Scientist: The binder covers a largely hydrophobic patch of helices and loops on a DUF86 domain-containing protein from Bacteroidota.

The target is: MKRNLGDRERLLHILEAIENIESFLESIDFDEFIGSKLHRAATERQLEIIGEATAAISDELKAKYAEVEWQPIKRFRNIIVHEYFGISIQILWGVVQKELPILKAQIQQIIKDLN

The starting nanobody, numbered sequentially along its chain, is: EVQLVESGGGLVQPGGSLRLSCAASGSTAGIDYKAWYRQAPGKGRELVAGITREGYTNYADSVKGRFTISRDNAKNTLYLQMNSLRPEDTAVYYCAFIEGGGWSGEVPIYWGQGTLVTVSS

Predicted complex (target, then binder):
């Protein structure tokens, strides 16, 4: 019984969103990121898409690939960050620089396993 | 636990320069961002300058070209070189060491006690 027909599509949406962020921020350093509402808004929108797609993935697949931080990723779009000026931008940048490469590799492996 | 002690504040004339130092003690292994904040009387605390673990820097628009953040990892010390000081730079300056951001969105912050900078003729 194929209970993950939608899962592959959702994983592809996550991968596409990651690749969009990579494209948007090509050759953009942290200082430029801080100063550009356009790049930040575009990045935030893609992270929202990642969270939405993550929420739609089946619990069965999530249990099989428990090394992926499914719950924090899903909730990230809704996290209110109370901070002194500029800290929310550091969180966004940190996710982009440190977490997205890990997630990309994980998503790519899951997609490969579903073939 | 990280403890931070600022130094280098004082009274300076407009157009003058000061160099602030922030000495850290304790483990800084989890720190991804180091920054200077300031708080003028009756105002909120605002970011002045920051530097990431990777060495990327950022500055508030009001200080770009005048202030330079730097660090000495061997001495576990953060610096702020402040040039061309203006009366509006008058504030208590705080050093902050900030643990890494991740999917959780929580960001623990360690603060120093602050050092007063007064720019006045």
């Amino acid at each position: 019984m194929k209970r993950n027909l939608g899962d592959r599509e959702r994983l592809l949406h996550i991968l596409e969103a990651i690749e969009n962020i990579e494209s948007f921020l090509e050759s953009i350093d942290f200082d430029e990121f801080i100063g550009s509402k356009l790049h930040r808004a575009a990045t935030e929108r893609q992270l929202e898409i990642i969270g939405e797609a993550t929420a739609a993935i089946s619990d069965e697949l999530k249990a099989k690939y428990a090394e992926v931080e499914w719950q924090p990723i899903k909730r990230f779009r809704n996290i209110i960050v109370h901070e002194y000026f500029g800290i929310s931008i550091q969180i966004l940048w940190g996710v982009v620089q440190k977490e997205l490469p890990i997630l990309k590799a994980q998503i790519q492996q899951i997609i490969k396993d579903l073939n | 636990e990280v403890q931070l002690v600022e130094s280098g504040g004082g009274l300076v004339q407009p157009g003058g320069s000061l160099r602030l130092s922030c000495a850290a003690s304790g483990s800084t292994a989890g720190i991804d961002y180091k920054a200077w904040y300031r708080q003028a009387p009756g105002k909120g605390r605002e970011l002045v300058a920051g530097i990431t673990r990777e060495g990327y820097t950022n500055y508030a628009d009001s200080v770009k070209g005048r202030f330079t953040i730097s660090r000495d990892n061997a001495k576990n010390t953060l610096y702020l070189q402040m040039n061309s000081l203006r009366p509006e730079d008058t504030a208590v300056y705080y050093c902050a060491f900030i643990e890494g951001g991740g999917w959780s969105g929580e960001v623990p912050i360690y603060w120093g006690q602050g050092t007063l900078v007064t720019v006045s003729s």

What holds them together?

Colleague: Nothing here is measured; every structure and outcome is a prediction. In the binder's CDR3, W103 nestles among target residues including P72, I73, F76 and V95, while CDR1 and CDR2 cover target F30. Each round is compared with the parent, the best design so far.

Scientist: Take I109V, in CDR3, where isoleucine rests on target I87.

Colleague: It ranks about level, so the parent stays. The shorter valine only grazes I87, suggesting that contact matters little.

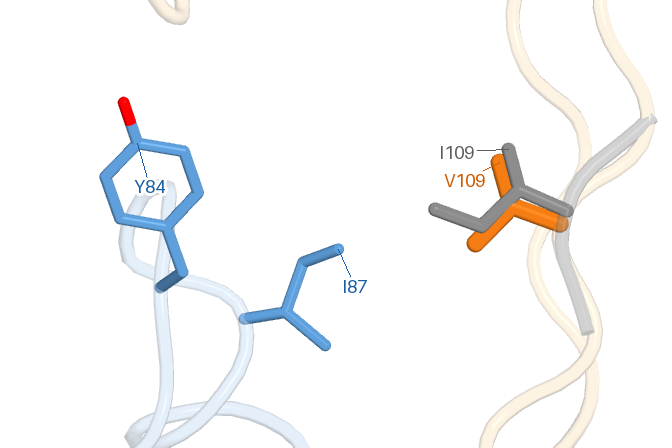
I109V near target Y84 and I87, with the old side chain gray, the new one orange and target residues blue. Only one of the repeated predictions is pictured each time, with dashes for its possible hydrogen bonds; only those that persist from model to model count as bonds in the text.

Scientist: What about T57H+G101D? In CDR2, T57 brushes target D31; in CDR3, G101 skims target I91, G94 and K98.

Colleague: The pair scores below the parent. No reliable pose emerges, and neither swap can be singled out.

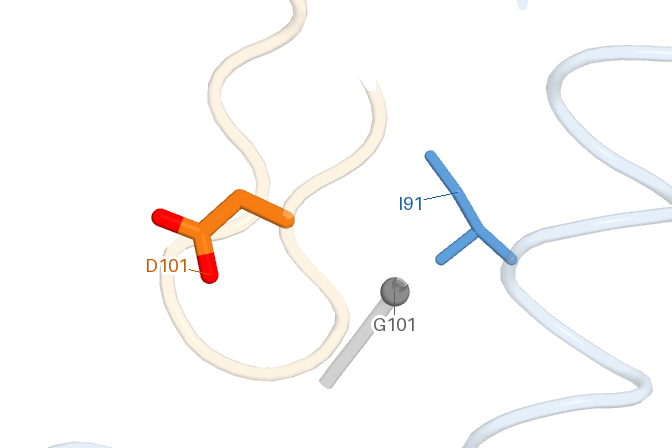
G101D beside target I91.

Scientist: And I98Y, at a CDR3 position lying against target I87?

Colleague: Predicted affinity falls. The pose is uncertain, but tyrosine may be too bulky there.

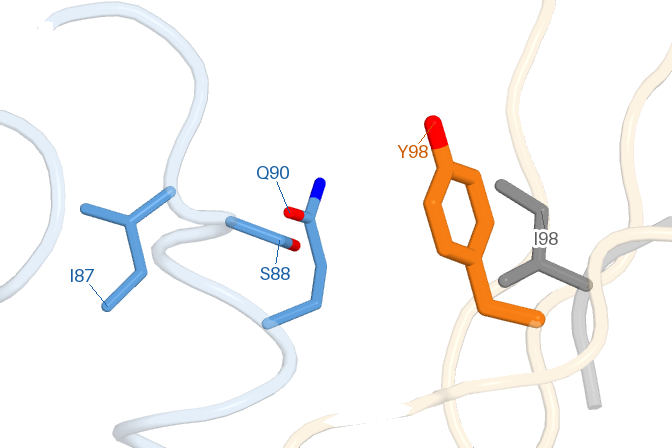
I98Y with target I87, S88 and Q90.

Scientist: Y59K replaces a CDR2 tyrosine that scarcely reaches target D31. What happens?

Colleague: The ranking hardly moves. Lysine could in principle pair with aspartate, but there is no dependable pose to show it.

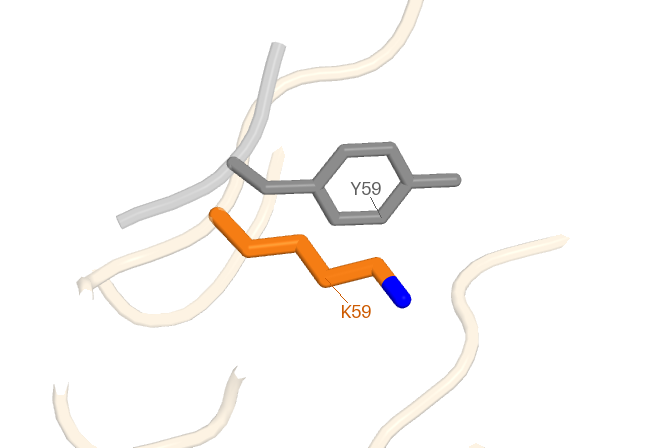
Y59K, with no target residue close enough to draw.

Scientist: How does D32S+G102F fare? In CDR1, D32 forms a salt bridge with target K98; in CDR3, G102 lightly touches target F76, I91, V95 and E99.

Colleague: It ranks worse, with an unsettled pose. Losing the charge pair or crowding the loop could each be responsible.

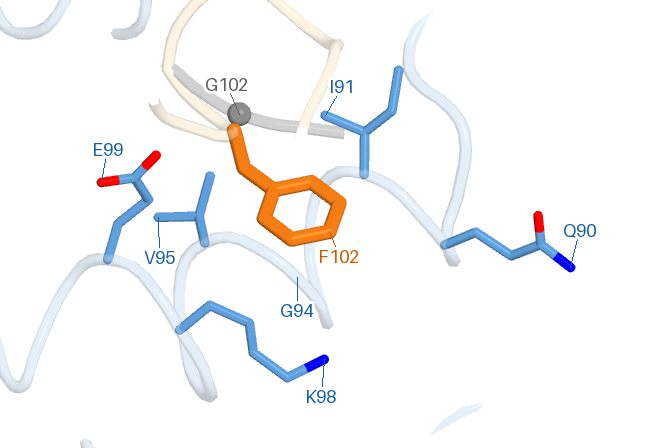
G102F among target Q90, I91, G94, V95, K98 and E99.

Scientist: And Y56F, in CDR2, where tyrosine just reaches target D29 and F30?

Colleague: Predicted affinity is essentially unchanged, so it isn't kept. Phenylalanine leans on D29, and binder W111 gains contact with target F85. The hydroxyl seems dispensable.

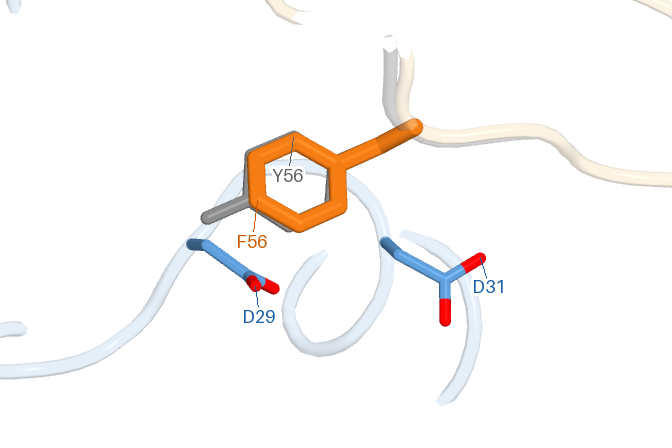
Y56F near target D29 and D31, with the old binder laid onto the new pose.

Scientist: In CDR1, Y33 sits against target F30 and Q90. What does Y33E do?

Colleague: That variant is predicted to bind more weakly. Its placement is unclear, but a charged carboxylate is probably a poor substitute for a ring beside F30.

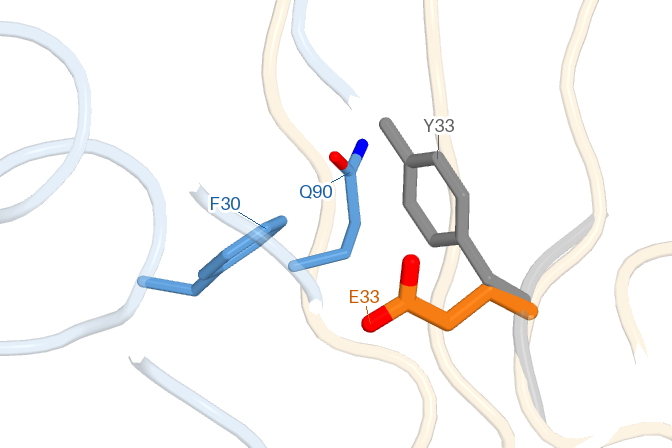
Y33E near target F30 and Q90, with the variant laid onto the parent's pose.

Scientist: And Y33N, uncharged, at the same spot?

Colleague: It also scores below the parent, without a trustworthy pose. Charge alone can't explain both results; losing the broad aromatic surface could.

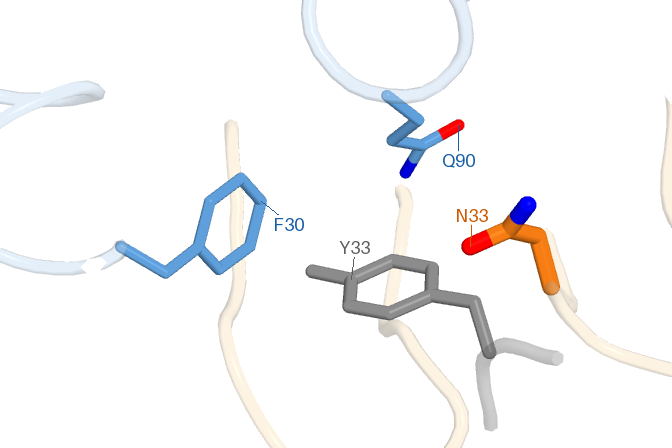
Y33N near target F30 and Q90.

Scientist: Y33F+W103R changes that tyrosine and the tryptophan in the target's hydrophobic pocket. How does it rank?

Colleague: Worse, and the pose is unresolved. Burying arginine among nonpolar residues is usually costly, though Y33F may contribute too.

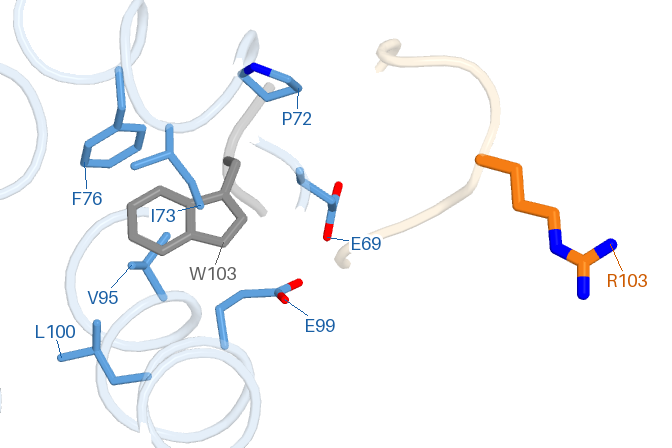
W103R among target E69, P72, I73, F76, V95, E99 and L100, with the variant laid onto the parent's pose.

Scientist: What of I98Y+G102I, altering the contact with target I87 and the glycine near target V95?

Colleague: Predicted affinity drops, with no convincing pose. I98Y already ranks worse alone, so this says little about G102I.

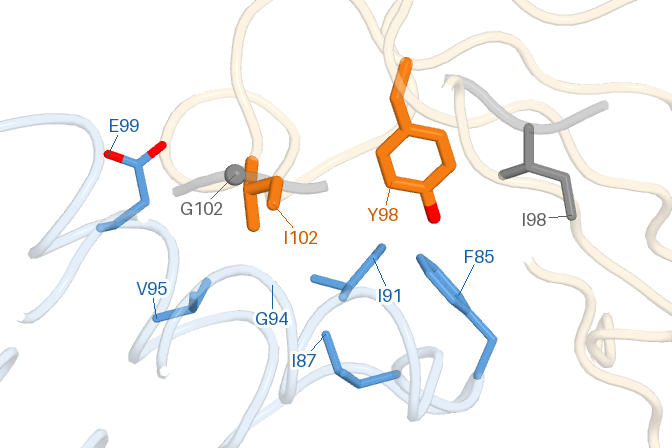
G102I and I98Y with target F85, I87, I91, G94, V95 and E99.

Scientist: And Y59G+G105S? Y59 brushes target D31, and G105, in CDR3, brushes target I79 and I91.

Colleague: This ranks worse, so the starting design remains the parent. The pose is doubtful, and such faint contacts don't explain the loss.

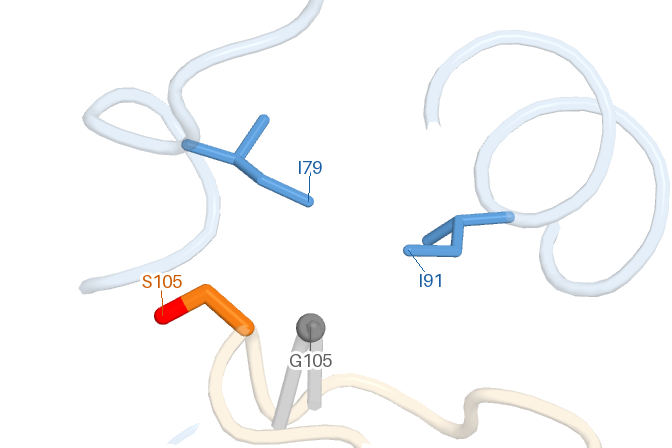
G105S beside target I79 and I91.

Scientist: What about G100L, where a CDR3 glycine only grazes target K98?

Colleague: It is predicted to bind far more tightly and becomes the parent. Leucine packs against target Q90 and I91, and its backbone hydrogen-bonds to K98. Elsewhere, binder Y33 reaches target I87, G102's backbone bonds to target E99, and E106 meets target Y84, while I109 leaves I87. Leucine probably covers hydrophobic surface that glycine leaves bare, and may steady the loop.

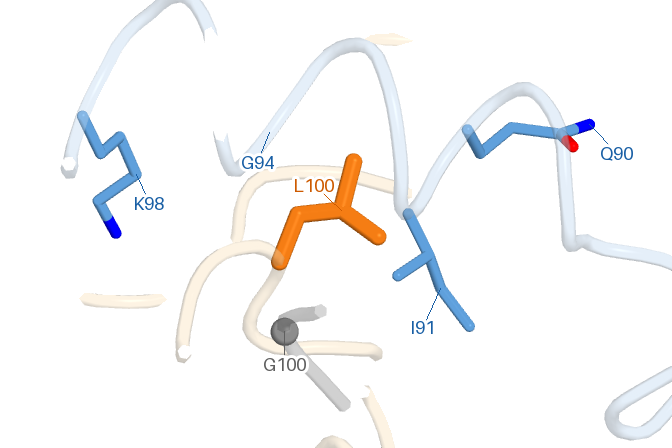
G100L with target Q90, I91, G94 and K98.

Scientist: On that parent, what does S104L do? This CDR3 serine skims target P72 and I79.

Colleague: It scores about the same and isn't adopted. Leucine settles on P72, but binder Y56 loses its contact with target D31, perhaps offsetting any gain.

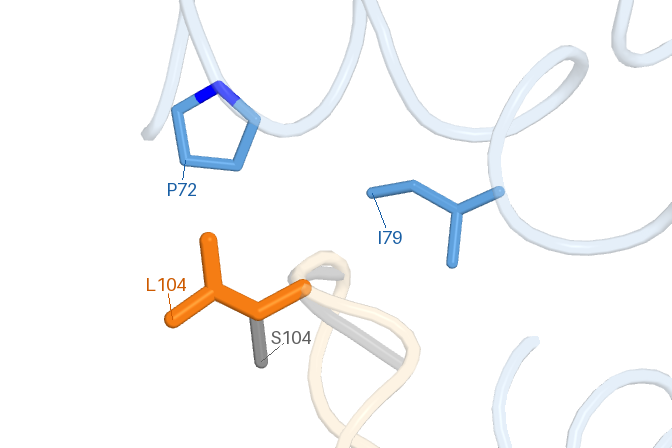
S104L near target P72 and I79.

Scientist: And V107L? This CDR3 valine lies against target Y84 and I91, with a backbone hydrogen bond to Y84.

Colleague: Predicted affinity falls sharply. Leucine retains both packing partners but loses the hydrogen bond. Valine, branched close to the backbone, may hold the loop in a shape that leucine doesn't.

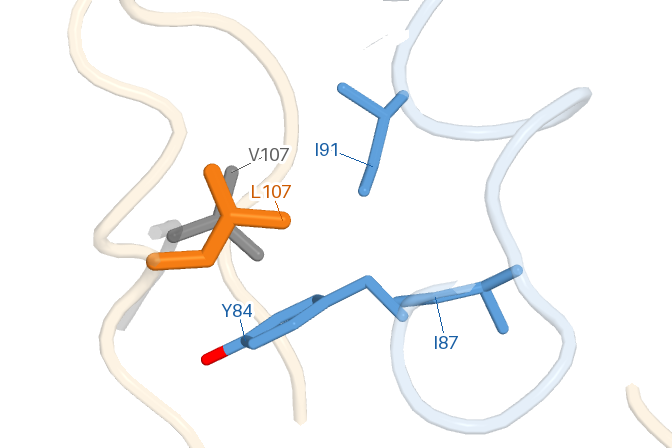
V107L with target Y84, I87 and I91.

Scientist: How about G102W+I109V? G102's backbone now bonds to target E99, and I109 rests on target Y84 and F85.

Colleague: The combination ranks worse. Tryptophan loses that bond and hardly reaches target F76 and V95, while valine keeps only F85. I109V is neutral on the starting design, which casts suspicion on tryptophan, though this parent differs.

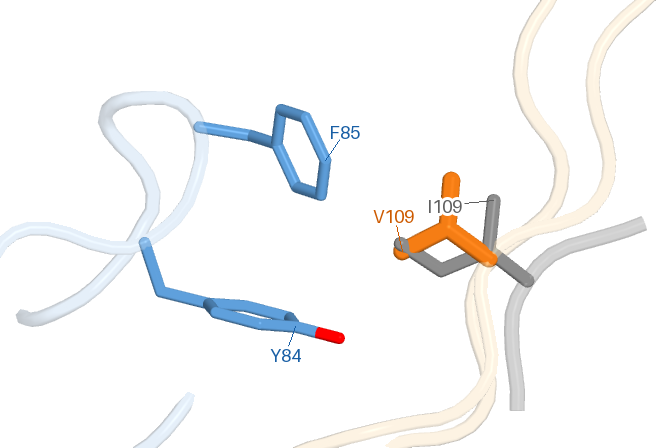
I109V beside target Y84 and F85.

Scientist: In this parent, Y56 lies across target D29, F30 and D31. What follows from Y56D?

Colleague: It is predicted to bind more weakly. Aspartate still touches F30 but sits close to D29, where the negative charges likely repel. The binder's G102 bond and E106 contact also disappear. Since phenylalanine is tolerated earlier, a neutral ring seems to suit this acidic edge.

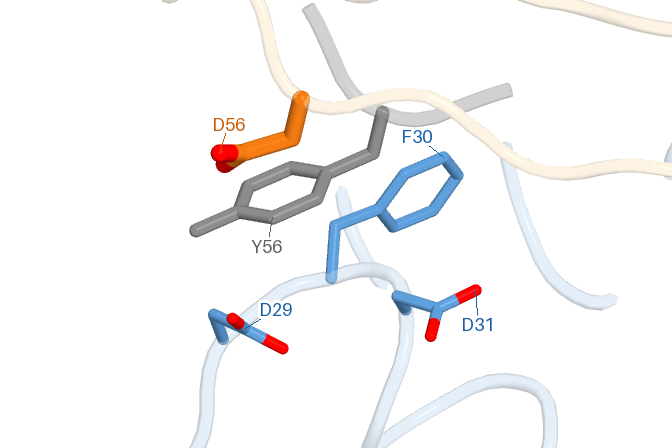
Y56D near target D29, F30 and D31.

Scientist: And I98P, replacing the isoleucine on target I87?

Colleague: It scores far below the parent. Proline keeps I87 and adds packing and a backbone hydrogen bond with target Q90, and binder L100 and V107 gain contacts too. But binder D32 loses its salt bridge to target K98, and Y33 loses I87 and its hydrogen bond to Q90. Proline's rigid backbone may shift the loops at CDR1's expense.

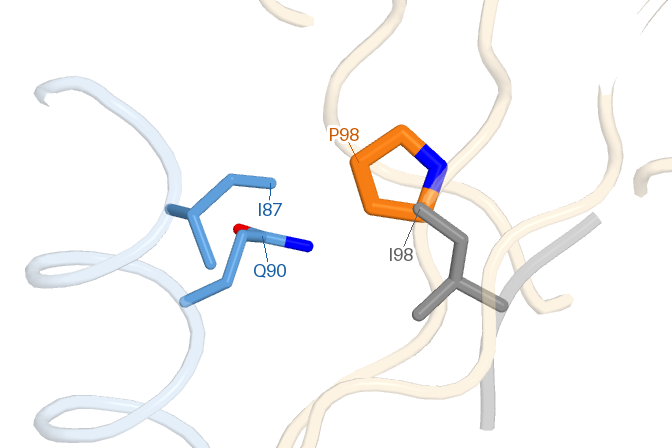
I98P with target I87 and Q90.

Scientist: What about G101M, where glycine now brushes target G94, V95 and E99?

Colleague: Predicted affinity falls. Methionine finds no lasting partner, binder L100 loses its backbone bond to target K98, and Y56 leaves target D31. This turn may need glycine's flexibility, which would also fit the pair containing G101D.

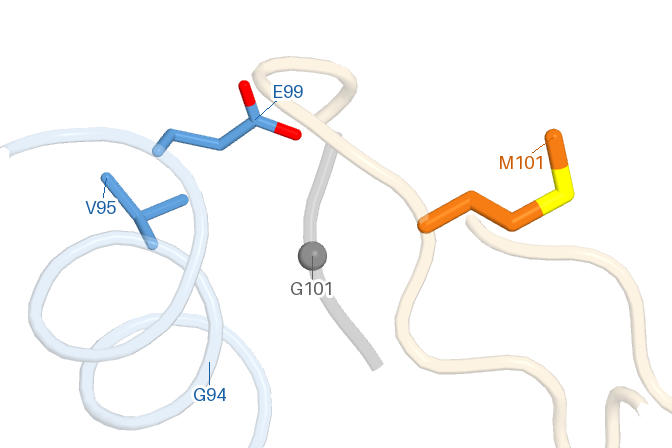
G101M near target G94, V95 and E99.

Scientist: And T52L+P108L? In CDR2, T52 rests on target F30; in CDR3, P108 makes no stable target contact.

Colleague: The pair ranks better and is kept. L52 stays on F30, L108 remains off the target, and binder V107 gains target I87. However, binder R53 approaches the likewise positive target K98, Y56 leaves target D31, and the L100 and G102 backbone bonds go. Leucine may suit F30 better, or removing proline may relax CDR3; neither swap is tested alone.

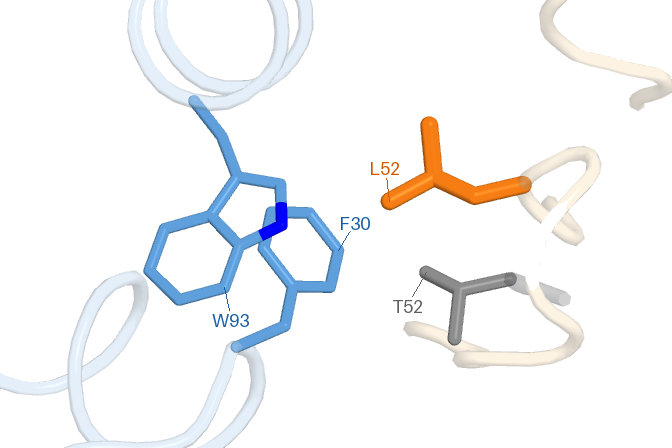
T52L with target F30 and W93.

Scientist: Which design comes out best overall?

Colleague: The one carrying T52L+G100L+P108L, which is predicted to bind far more tightly than the start and has a confidently modelled interface.

Its sequence is: EVQLVESGGGLVQPGGSLRLSCAASGSTAGIDYKAWYRQAPGKGRELVAGILREGYTNYADSVKGRFTISRDNAKNTLYLQMNSLRPEDTAVYYCAFIELGGWSGEVLIYWGQGTLVTVSS

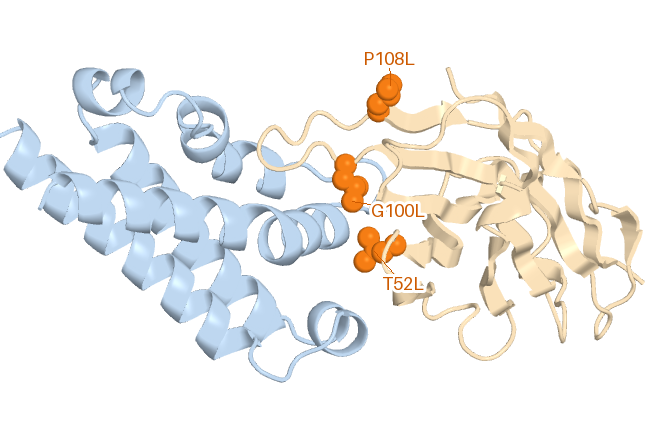
The final complex, with the target pale blue, the binder pale orange and side chains that differ from the start as orange spheres.

Scientist: So what does this target want from a binder?

Colleague: The predictions favor hydrophobic coverage anchored by a few polar contacts. In CDR3, that means tryptophan at 103 in the pocket around target F76, leucine at 100 on target Q90 and I91, and isoleucine at 98 and valine at 107 on target I87. In CDR1, they favor tyrosine at 33 against Q90 and aspartate at 32 opposite target K98, though 32, like 103, is only changed in a pair. Around target F30, a neutral ring fits at 56, and leucine at 52 is favored together with leucine at 108.

They argue against negative charge near target D29, smaller polar side chains at 33, tyrosine or proline at 98, and leucine at 107. Glycines at 101 and probably 102 look best left alone.